# Designing a minibinder against L-dopachrome isomerase

The surface under review consists of a β-strand, a neighbouring helix and the loops around them, with hydrophobic side chains set among charged and polar ones. It belongs to an L-dopachrome isomerase from Agaricomycetes, possibly one domain of the full protein.

Target sequence: MPSVELKTNVRVADPKAFSLEFSKFAAETLGKPESYISVHYNYSELLTFNGSFDPAVIVSVISLDNINPKANEEYSRKFFAFFKEKLGVPDDRGYM

The starting minibinder has 85 residues: DSSSSSGLWRIRFFMLEDEAGAAAALAEVDPRAARVFLEMVEEGEREPVEFVDEDGNEKSLRVRRARSGGRETTIIMLAERLPLQ

Folding the sequences together gives this model.
């Protein structure tokens, strides 16, 4: 049962619309039916990293059996592309 | 180890514009992971580094750097094996 949480200090104009889009995106990206997906957009203006309010995202994915190094690279690329498009947070498609 | 991909996992992705910010953000989640991150950056390590935290949890850390439009972004992937419930 995949569970996806997005913690961020980036506000969206319509959190419900964003959450529905995020749910469809997560299901497509993880290769699971949307009925098996739980997503949570967790905005806090008080979220800091290193004492800073600079834009940041922490994405947590809990999933069974489809987590491995090769798949994780594709997940990372797709999630960050989505966040750039929807939140304006820079993404780079560099390979590591 | 090649078998570490099985089971229940939590992956955290961090996307930050500077290394100091990345290290501090990681330390808020896992102080040992922050130390591993700094060593990986200093040594230029690009492969995943596996370690065990103070609670005995298996973890894996990968660091990528990417540049787009003159901005440099550090992407951190922290994977943590969870007990089955």

On the target, the strand runs from V57 to D65, preceded by a loop carrying F49, N50 and D54, and the helix spans P69 to K84. All structures and binding changes here are computed, not measured.

Each design makes replacements in the binder and is compared with the parent sequence, the best one so far. The first parent is the starting minibinder, which the prediction cannot place on the target with confidence.

## 1. Design with E17→K and L84→Y

For binding to the target, E17→K with L84→Y is predicted to be roughly neutral. Both positions lie in binder loops. Y84 rests against target L64, while K17 finds no lasting partner. Neither the charge reversal nor the added ring appears to give the binder an anchor, and the starting sequence remains the parent.

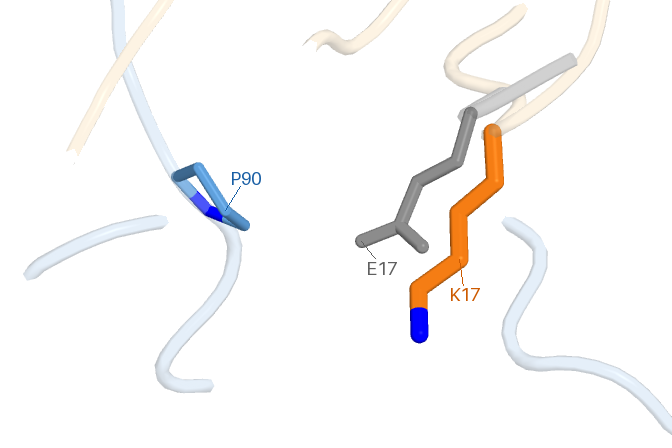
E17→K near target P90, with the old side chain in gray, the new one in orange and target residues in blue. These views use one predicted model apiece and draw its polar contacts as dashes; a bond that most other predictions lack is treated as absent in the text.

## 2. Design with F14→L and I75→E

Consider F14→L and I75→E. Relative to the parent sequence, predicted affinity is greatly raised, and this design becomes the parent.

The binder now has a defined position. L14, on its first strand, packs against target I58. E75, on its fourth strand, lies against target F80 and forms a salt bridge with target K84. Glutamate plausibly suits this spot because its methylene groups can cover a ring while its carboxylate reaches the lysine. The two replacements share the credit.

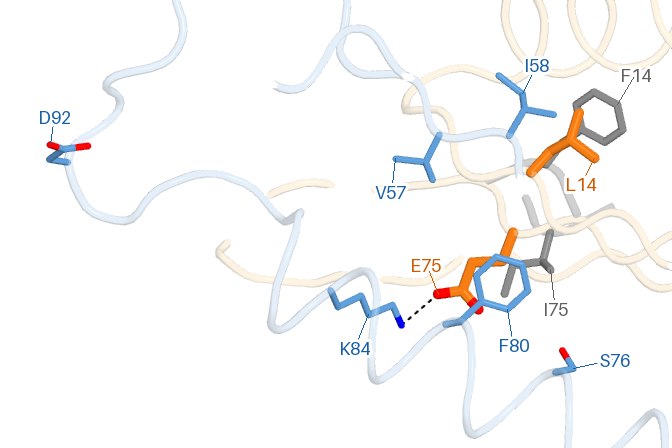
F14→L and I75→E with target V57, I58, S76, F80, K84 and D92.

## 3. Design with S3→T and L16→F

With S3→T and L16→F introduced, predicted affinity falls, so the parent stays. Binder position 3 makes no steady contact as either residue. At the end of the first strand, F16 keeps the leucine's contacts with target F49 and A56 and adds I58.

Elsewhere, binder L82 gains target I62, but R12 loses its hydrogen bond to target S60, and M15 and R71 lose target F83 and V89, respectively. The larger ring may gain local contact by unsettling its neighbours.

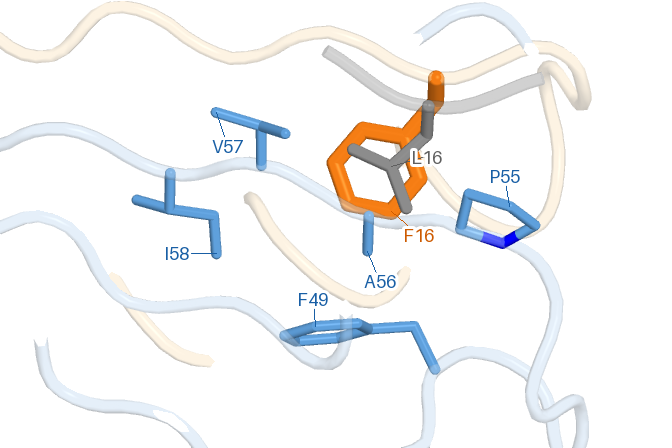
L16→F with target F49, P55, A56, V57 and I58.

## 4. Design with L8→I, E17→D and R62→Y

The combination of L8→I, E17→D and R62→Y is strongly detrimental to predicted binding and is dropped. The binder no longer settles into a reliable pose.

In the parent, L8 on the first strand packs against target I62 and L64, R62 on the third strand lies against target E73, and E17 sits near the like charge of target D54. Isoleucine's early branch may fit poorly, tyrosine removes a positive charge beside an acid, and aspartate keeps the repulsion. Their effects cannot be separated.

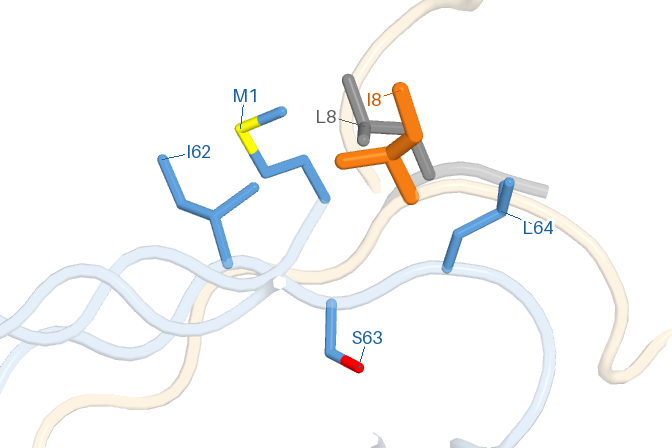
L8→I with target M1, I62, S63 and L64.

## 5. Design with M15→T and A20→T

Take M15→T together with A20→T. Modelled affinity is sharply lowered, the pose again becomes uncertain, and the parent is retained.

Binder M15 hydrogen-bonds backbone to backbone with target V57, and its side chain lies against V57, F80, F83 and K84. Short, branched threonine may reach too little of that patch. Binder A20 only grazes target N50, but it sits in a helix, where threonine is generally less favourable than alanine, so it may contribute too.

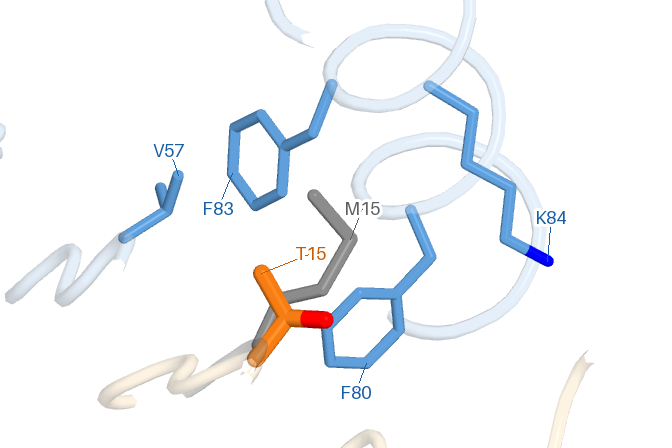
M15→T laid onto the earlier design's pose, with target V57, F80, F83 and K84.

## 6. Design with I76→V and A79→T

With I76→V and A79→T in place, predicted affinity rises, and both carry forward in the new parent.

These fourth-strand positions are peripheral. V76 brushes target F80 as the isoleucine does, and T79 adds a light touch on target I67 to the one on N72. Binder I11 gains packing against target Y75, while R12 loses its hydrogen bond to target S60. Threonine's preference for strands may help, but the direct contacts explain little.

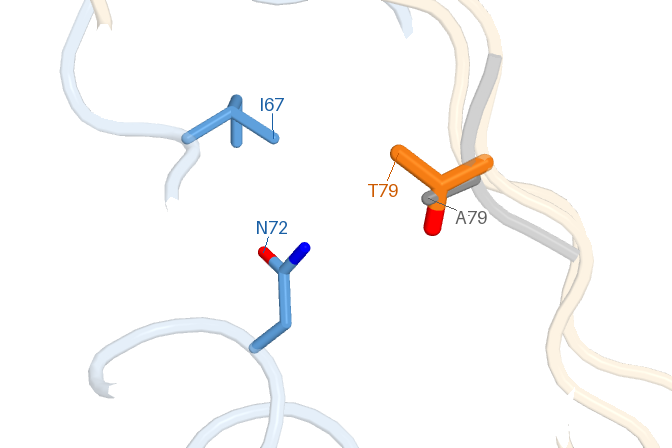
A79→T with target I67 and N72.

## 7. Design with L16→V and E17→Q

For predicted binding, L16→V with E17→Q is detrimental, and neither is kept. Q17 removes the like-charge pairing with target D54 and packs against D54 and P55. V16, however, loses target F49 and only skims P55 and A56.

Binder A20 gains target N50, but F13 loses target V61 and F83. Valine seems too short to do the leucine's job, and any relief from neutralising position 17 does not compensate.

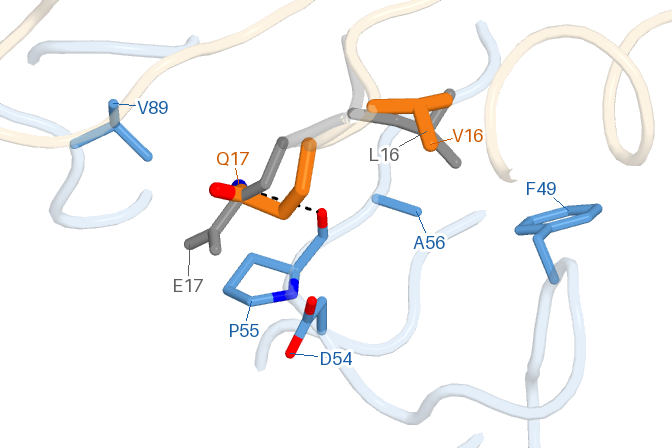
E17→Q and L16→V with target F49, D54, P55, A56 and V89.

## 8. Design with S6→L, R12→T and K59→A

Consider S6→L, R12→T and K59→A. Predicted affinity is raised, and all three enter the parent sequence.

In the loop before the binder's first strand, S6 hardly reaches target D65. L6 packs against target L64, D65 and N66 and makes a backbone hydrogen bond to N66. T12 gives up the arginine's packing on target S60 and just touches V59, while position 59 of the binder has no steady contact either way. Binder M77 gains target Y75, and F13 loses V61. The extended contact at L6 is a plausible cause, though it is not isolated.

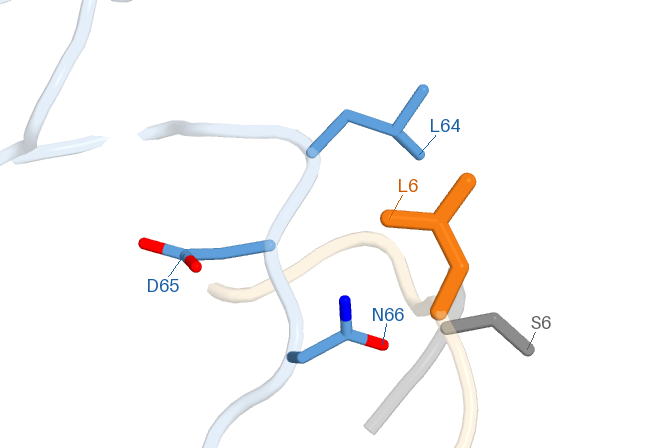
S6→L with target L64, D65 and N66.

## 9. Design with I11→Q, L14→R and E75→A

When I11→Q, L14→R and E75→A are introduced, predicted affinity falls steeply and no dependable pose remains. The parent is unchanged.

In the parent, I11 pairs its backbone with target V61 and packs against Y75, L14 covers target I58, and E75 bridges to target K84. The design puts polar groups at both hydrophobic positions and deletes the salt bridge, any of which could account for the loss.

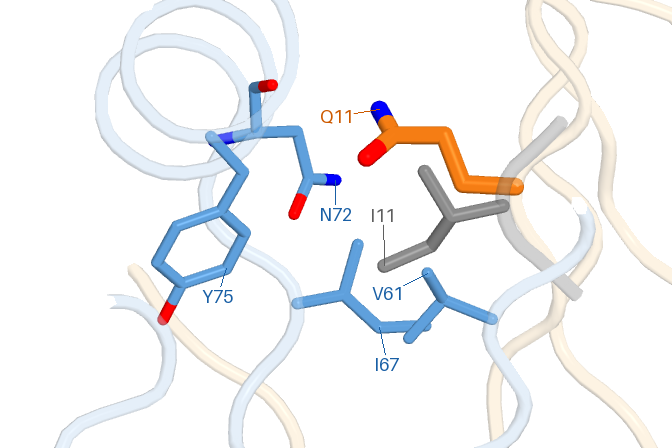
I11→Q with target V61, I67, N72 and Y75.

## 10. Design with L6→P and E75→N

The pair L6→P and E75→N is detrimental to modelled binding and is set aside. P6 loses the packing on target L64 and N66 and the hydrogen bond to N66, keeping only a faint touch on D65. N75 still lies on target F80 but has no charge to pair with K84.

Binder F13 and M77 also lose target F83 and Y75, respectively. New hydrogen bonds from binder G7 to target D65 and from R62 to target S76 apparently do not make up the difference.

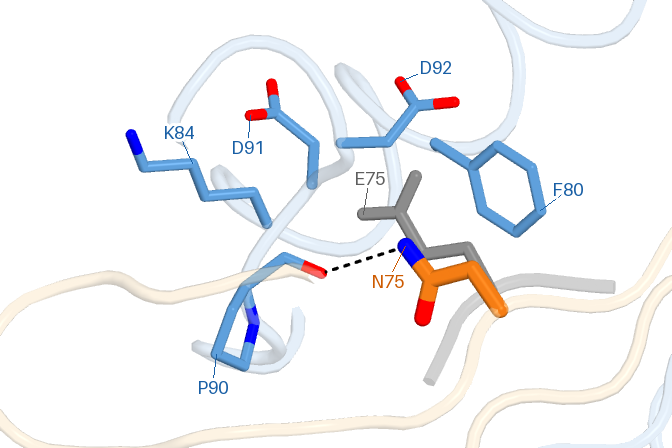
E75→N with target F80, K84, P90, D91 and D92.

## 11. Design with M15→D and E17→L

With M15→D and E17→L, predicted affinity is neither clearly raised nor lowered, so the parent stands. D15 keeps the backbone bond to target V57 and packing on F80, and trades the methionine's other contacts for a salt bridge with K84. L17 packs against target D54 and P55 without repulsion, although binder D18 now approaches D54.

Position 15 therefore need not be hydrophobic in this combination. The salt bridge, unavailable to the threonine of design 5, may offset the lost packing, as may L17.

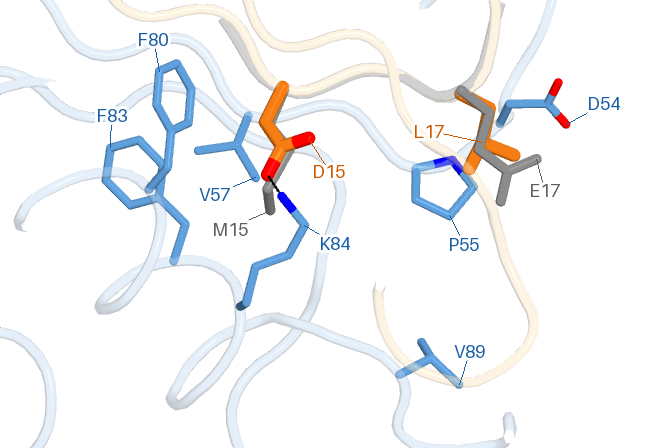
M15→D and E17→L with target D54, P55, V57, F80, F83, K84 and V89.

## 12. Design with F13→M and L84→I

With F13→M and L84→I introduced, computed affinity falls, and the parent is kept. Binder position 84 barely reaches target L64 in either form.

F13 projects from the first strand into a cluster formed by target V59, Y75, F79, F80 and F83. M13 keeps the backbone bond to V59 and picks up S76, but loses Y75 and F83. Binder M77 loses Y75 as well. A flexible chain probably fills this aromatic pocket less well than a flat ring.

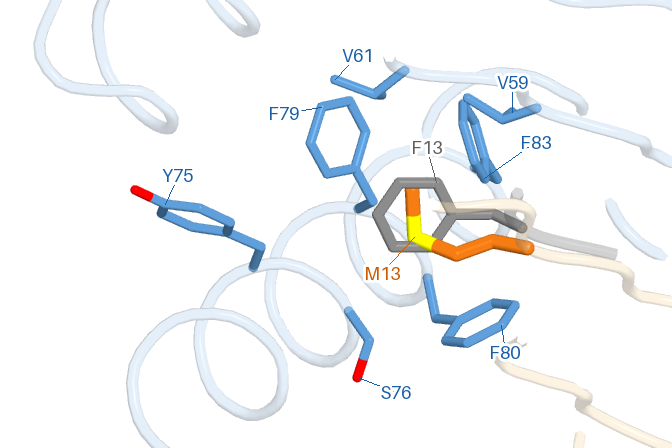
F13→M with target V59, V61, Y75, S76, F79, F80 and F83.

## 13. Design with F13→I and S68→A

For binding to the target, F13→I with S68→A is predicted to be strongly detrimental, and both are discarded. I13 retains the backbone bond to target V59, but its side chain packs only against F79 and F80. On the binder's third strand, A68 loses the serine's contact with target K84.

Together with design 12, this suggests that the pocket needs reach and aromatic shape as well as hydrophobicity, although S68→A may add to the loss.

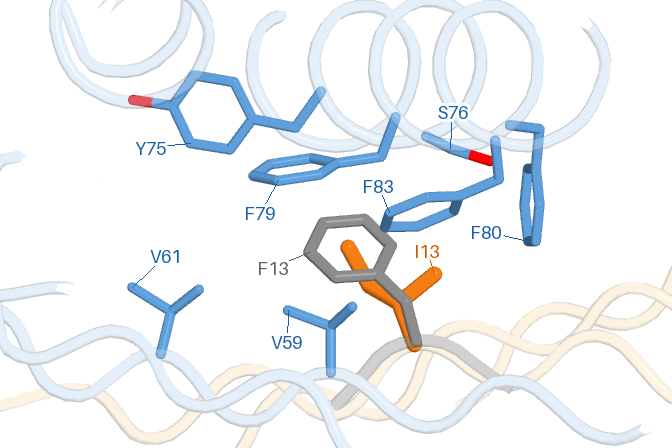
F13→I with target V59, V61, Y75, S76, F79, F80 and F83.

## 14. Design with L16→F and E75→R

Consider L16→F and E75→R. Predicted affinity is lowered, leaving the parent in place. F16 again adds target I58. R75 stays on target F80 but exchanges the K84 salt bridge for one with D92, and hydrogen-bonds to the backbone of target P90 and D91.

At the far end of the first strand, binder L6 loses target L64 and N66, and W9 loses its hydrogen bond to target D65. The new contacts may come at the cost of the strand's seating. Because F16 also appears in design 3, the arginine cannot be blamed alone.

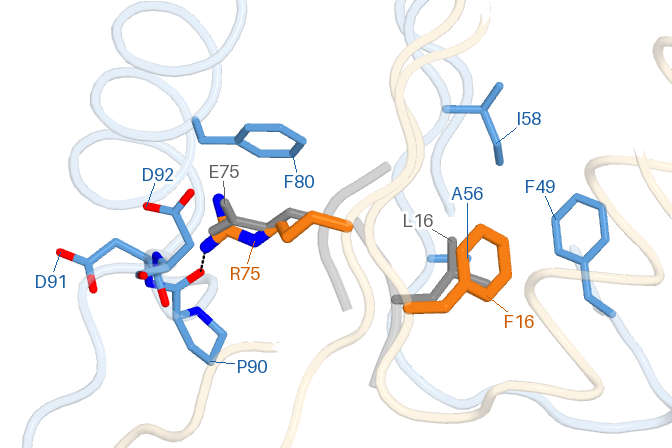
L16→F and E75→R with target F49, A56, I58, F80, P90, D91 and D92.

## 15. Design with W9→F, L16→W and S68→Q

Once W9→F, L16→W and S68→Q are introduced, predicted affinity drops sharply, and the design is not kept. On the first strand, F9 preserves backbone pairing with target S63 and packing on D65 and I67. It loses the hydrogen bond to the D65 backbone, consistent with the missing indole NH.

W16 still contacts target F49 and A56, and Q68 still contacts target K84. The lost bond and extra bulk at position 16 may both matter, but the contacts do not fully explain so large a fall.

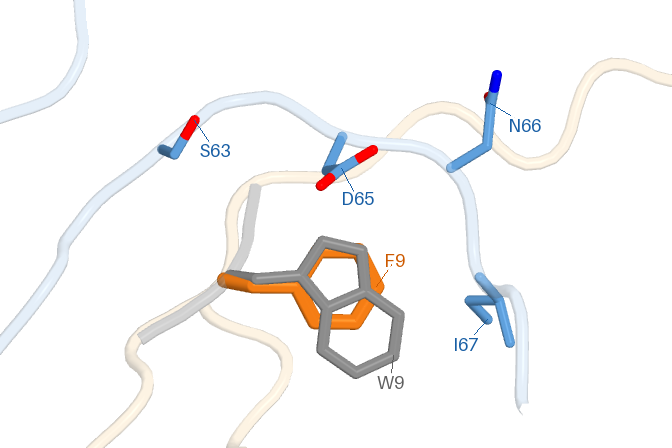
W9→F with target S63, D65, N66 and I67.

## 16. Design with R62→M, A66→L and R71→L

Together, R62→M, A66→L and R71→L are about neutral for predicted binding, and the parent stays. M62 swaps a salt bridge with target E73 for packing on N72 and E73. L66, also on the third strand, grazes target K84 just as alanine does. On the fourth strand, L71 leaves target V89 and lightly touches M96. Neither arginine appears essential, and the added hydrophobicity brings no net gain.

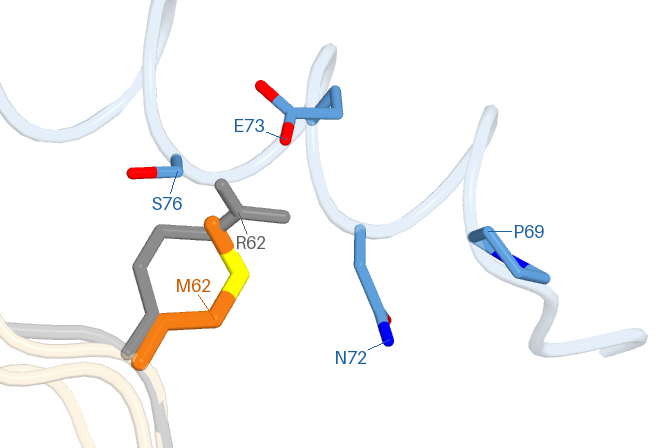
R62→M with target P69, N72, E73 and S76.

## 17. Design with A24→M and R71→P

With A24→M and R71→P, predicted affinity holds about steady, so neither is adopted. M24, on the binder's first helix, contacts the same target residues as alanine, F49 and N50. P71 loses target V89, while binder E28 gains a salt bridge with target K7. As in design 16, the contact made by R71 seems dispensable.

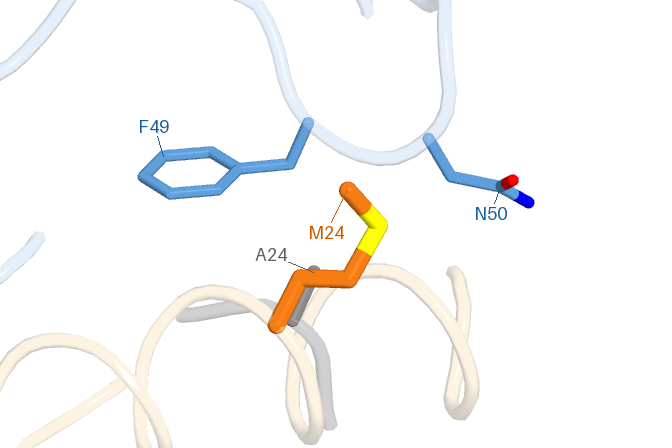
A24→M with target F49 and N50.

## What the target wants from a binder

The best sequence overall is design 8: DSSSSLGLWRITFLMLEDEAGAAAALAEVDPRAARVFLEMVEEGEREPVEFVDEDGNEASLRVRRARSGGRETTEVMLTERLPLQ

It carries S6→L, R12→T, F14→L, K59→A, I75→E, I76→V and A79→T. Its interface is modelled with confidence, and its predicted binding is far better than that of the start.

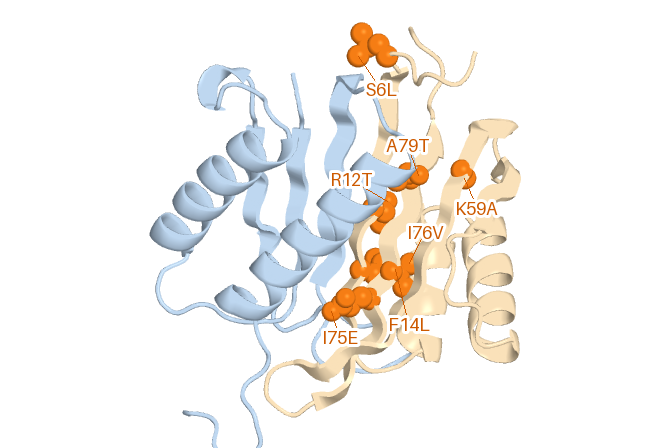
The final complex, with the target in pale blue, the binder in pale orange and side chains that differ from the start as orange spheres.

The predictions favor a binder that pairs a strand with the target's, here through the backbones of G7, W9, I11, F13 and M15 along target D65 to V57. Because replacements come in groups, the side-chain preferences are inferences.

On that strand, the predictions favor phenylalanine at 13 for the target's aromatic pocket, tryptophan at 9 to bond to target D65, and isoleucine at 11 against target Y75. Leucine suits positions 6, 8 and 14, covering target L64, I62 and I58, and position 16 beside target F49. Position 15 accepts methionine or, alongside L17, an aspartate that pairs with target K84. On the fourth strand, glutamate at 75 is favored for spanning target F80 and K84.

The predictions argue against shrinking F13, moving to a smaller or bulkier residue at 16, putting polar groups at 11 and 14, placing proline at 6 or removing the acid at 75. Larger hydrophobic side chains at binder positions 24 and 66 show no modelled benefit, so added bulk is no substitute for a well-seated strand.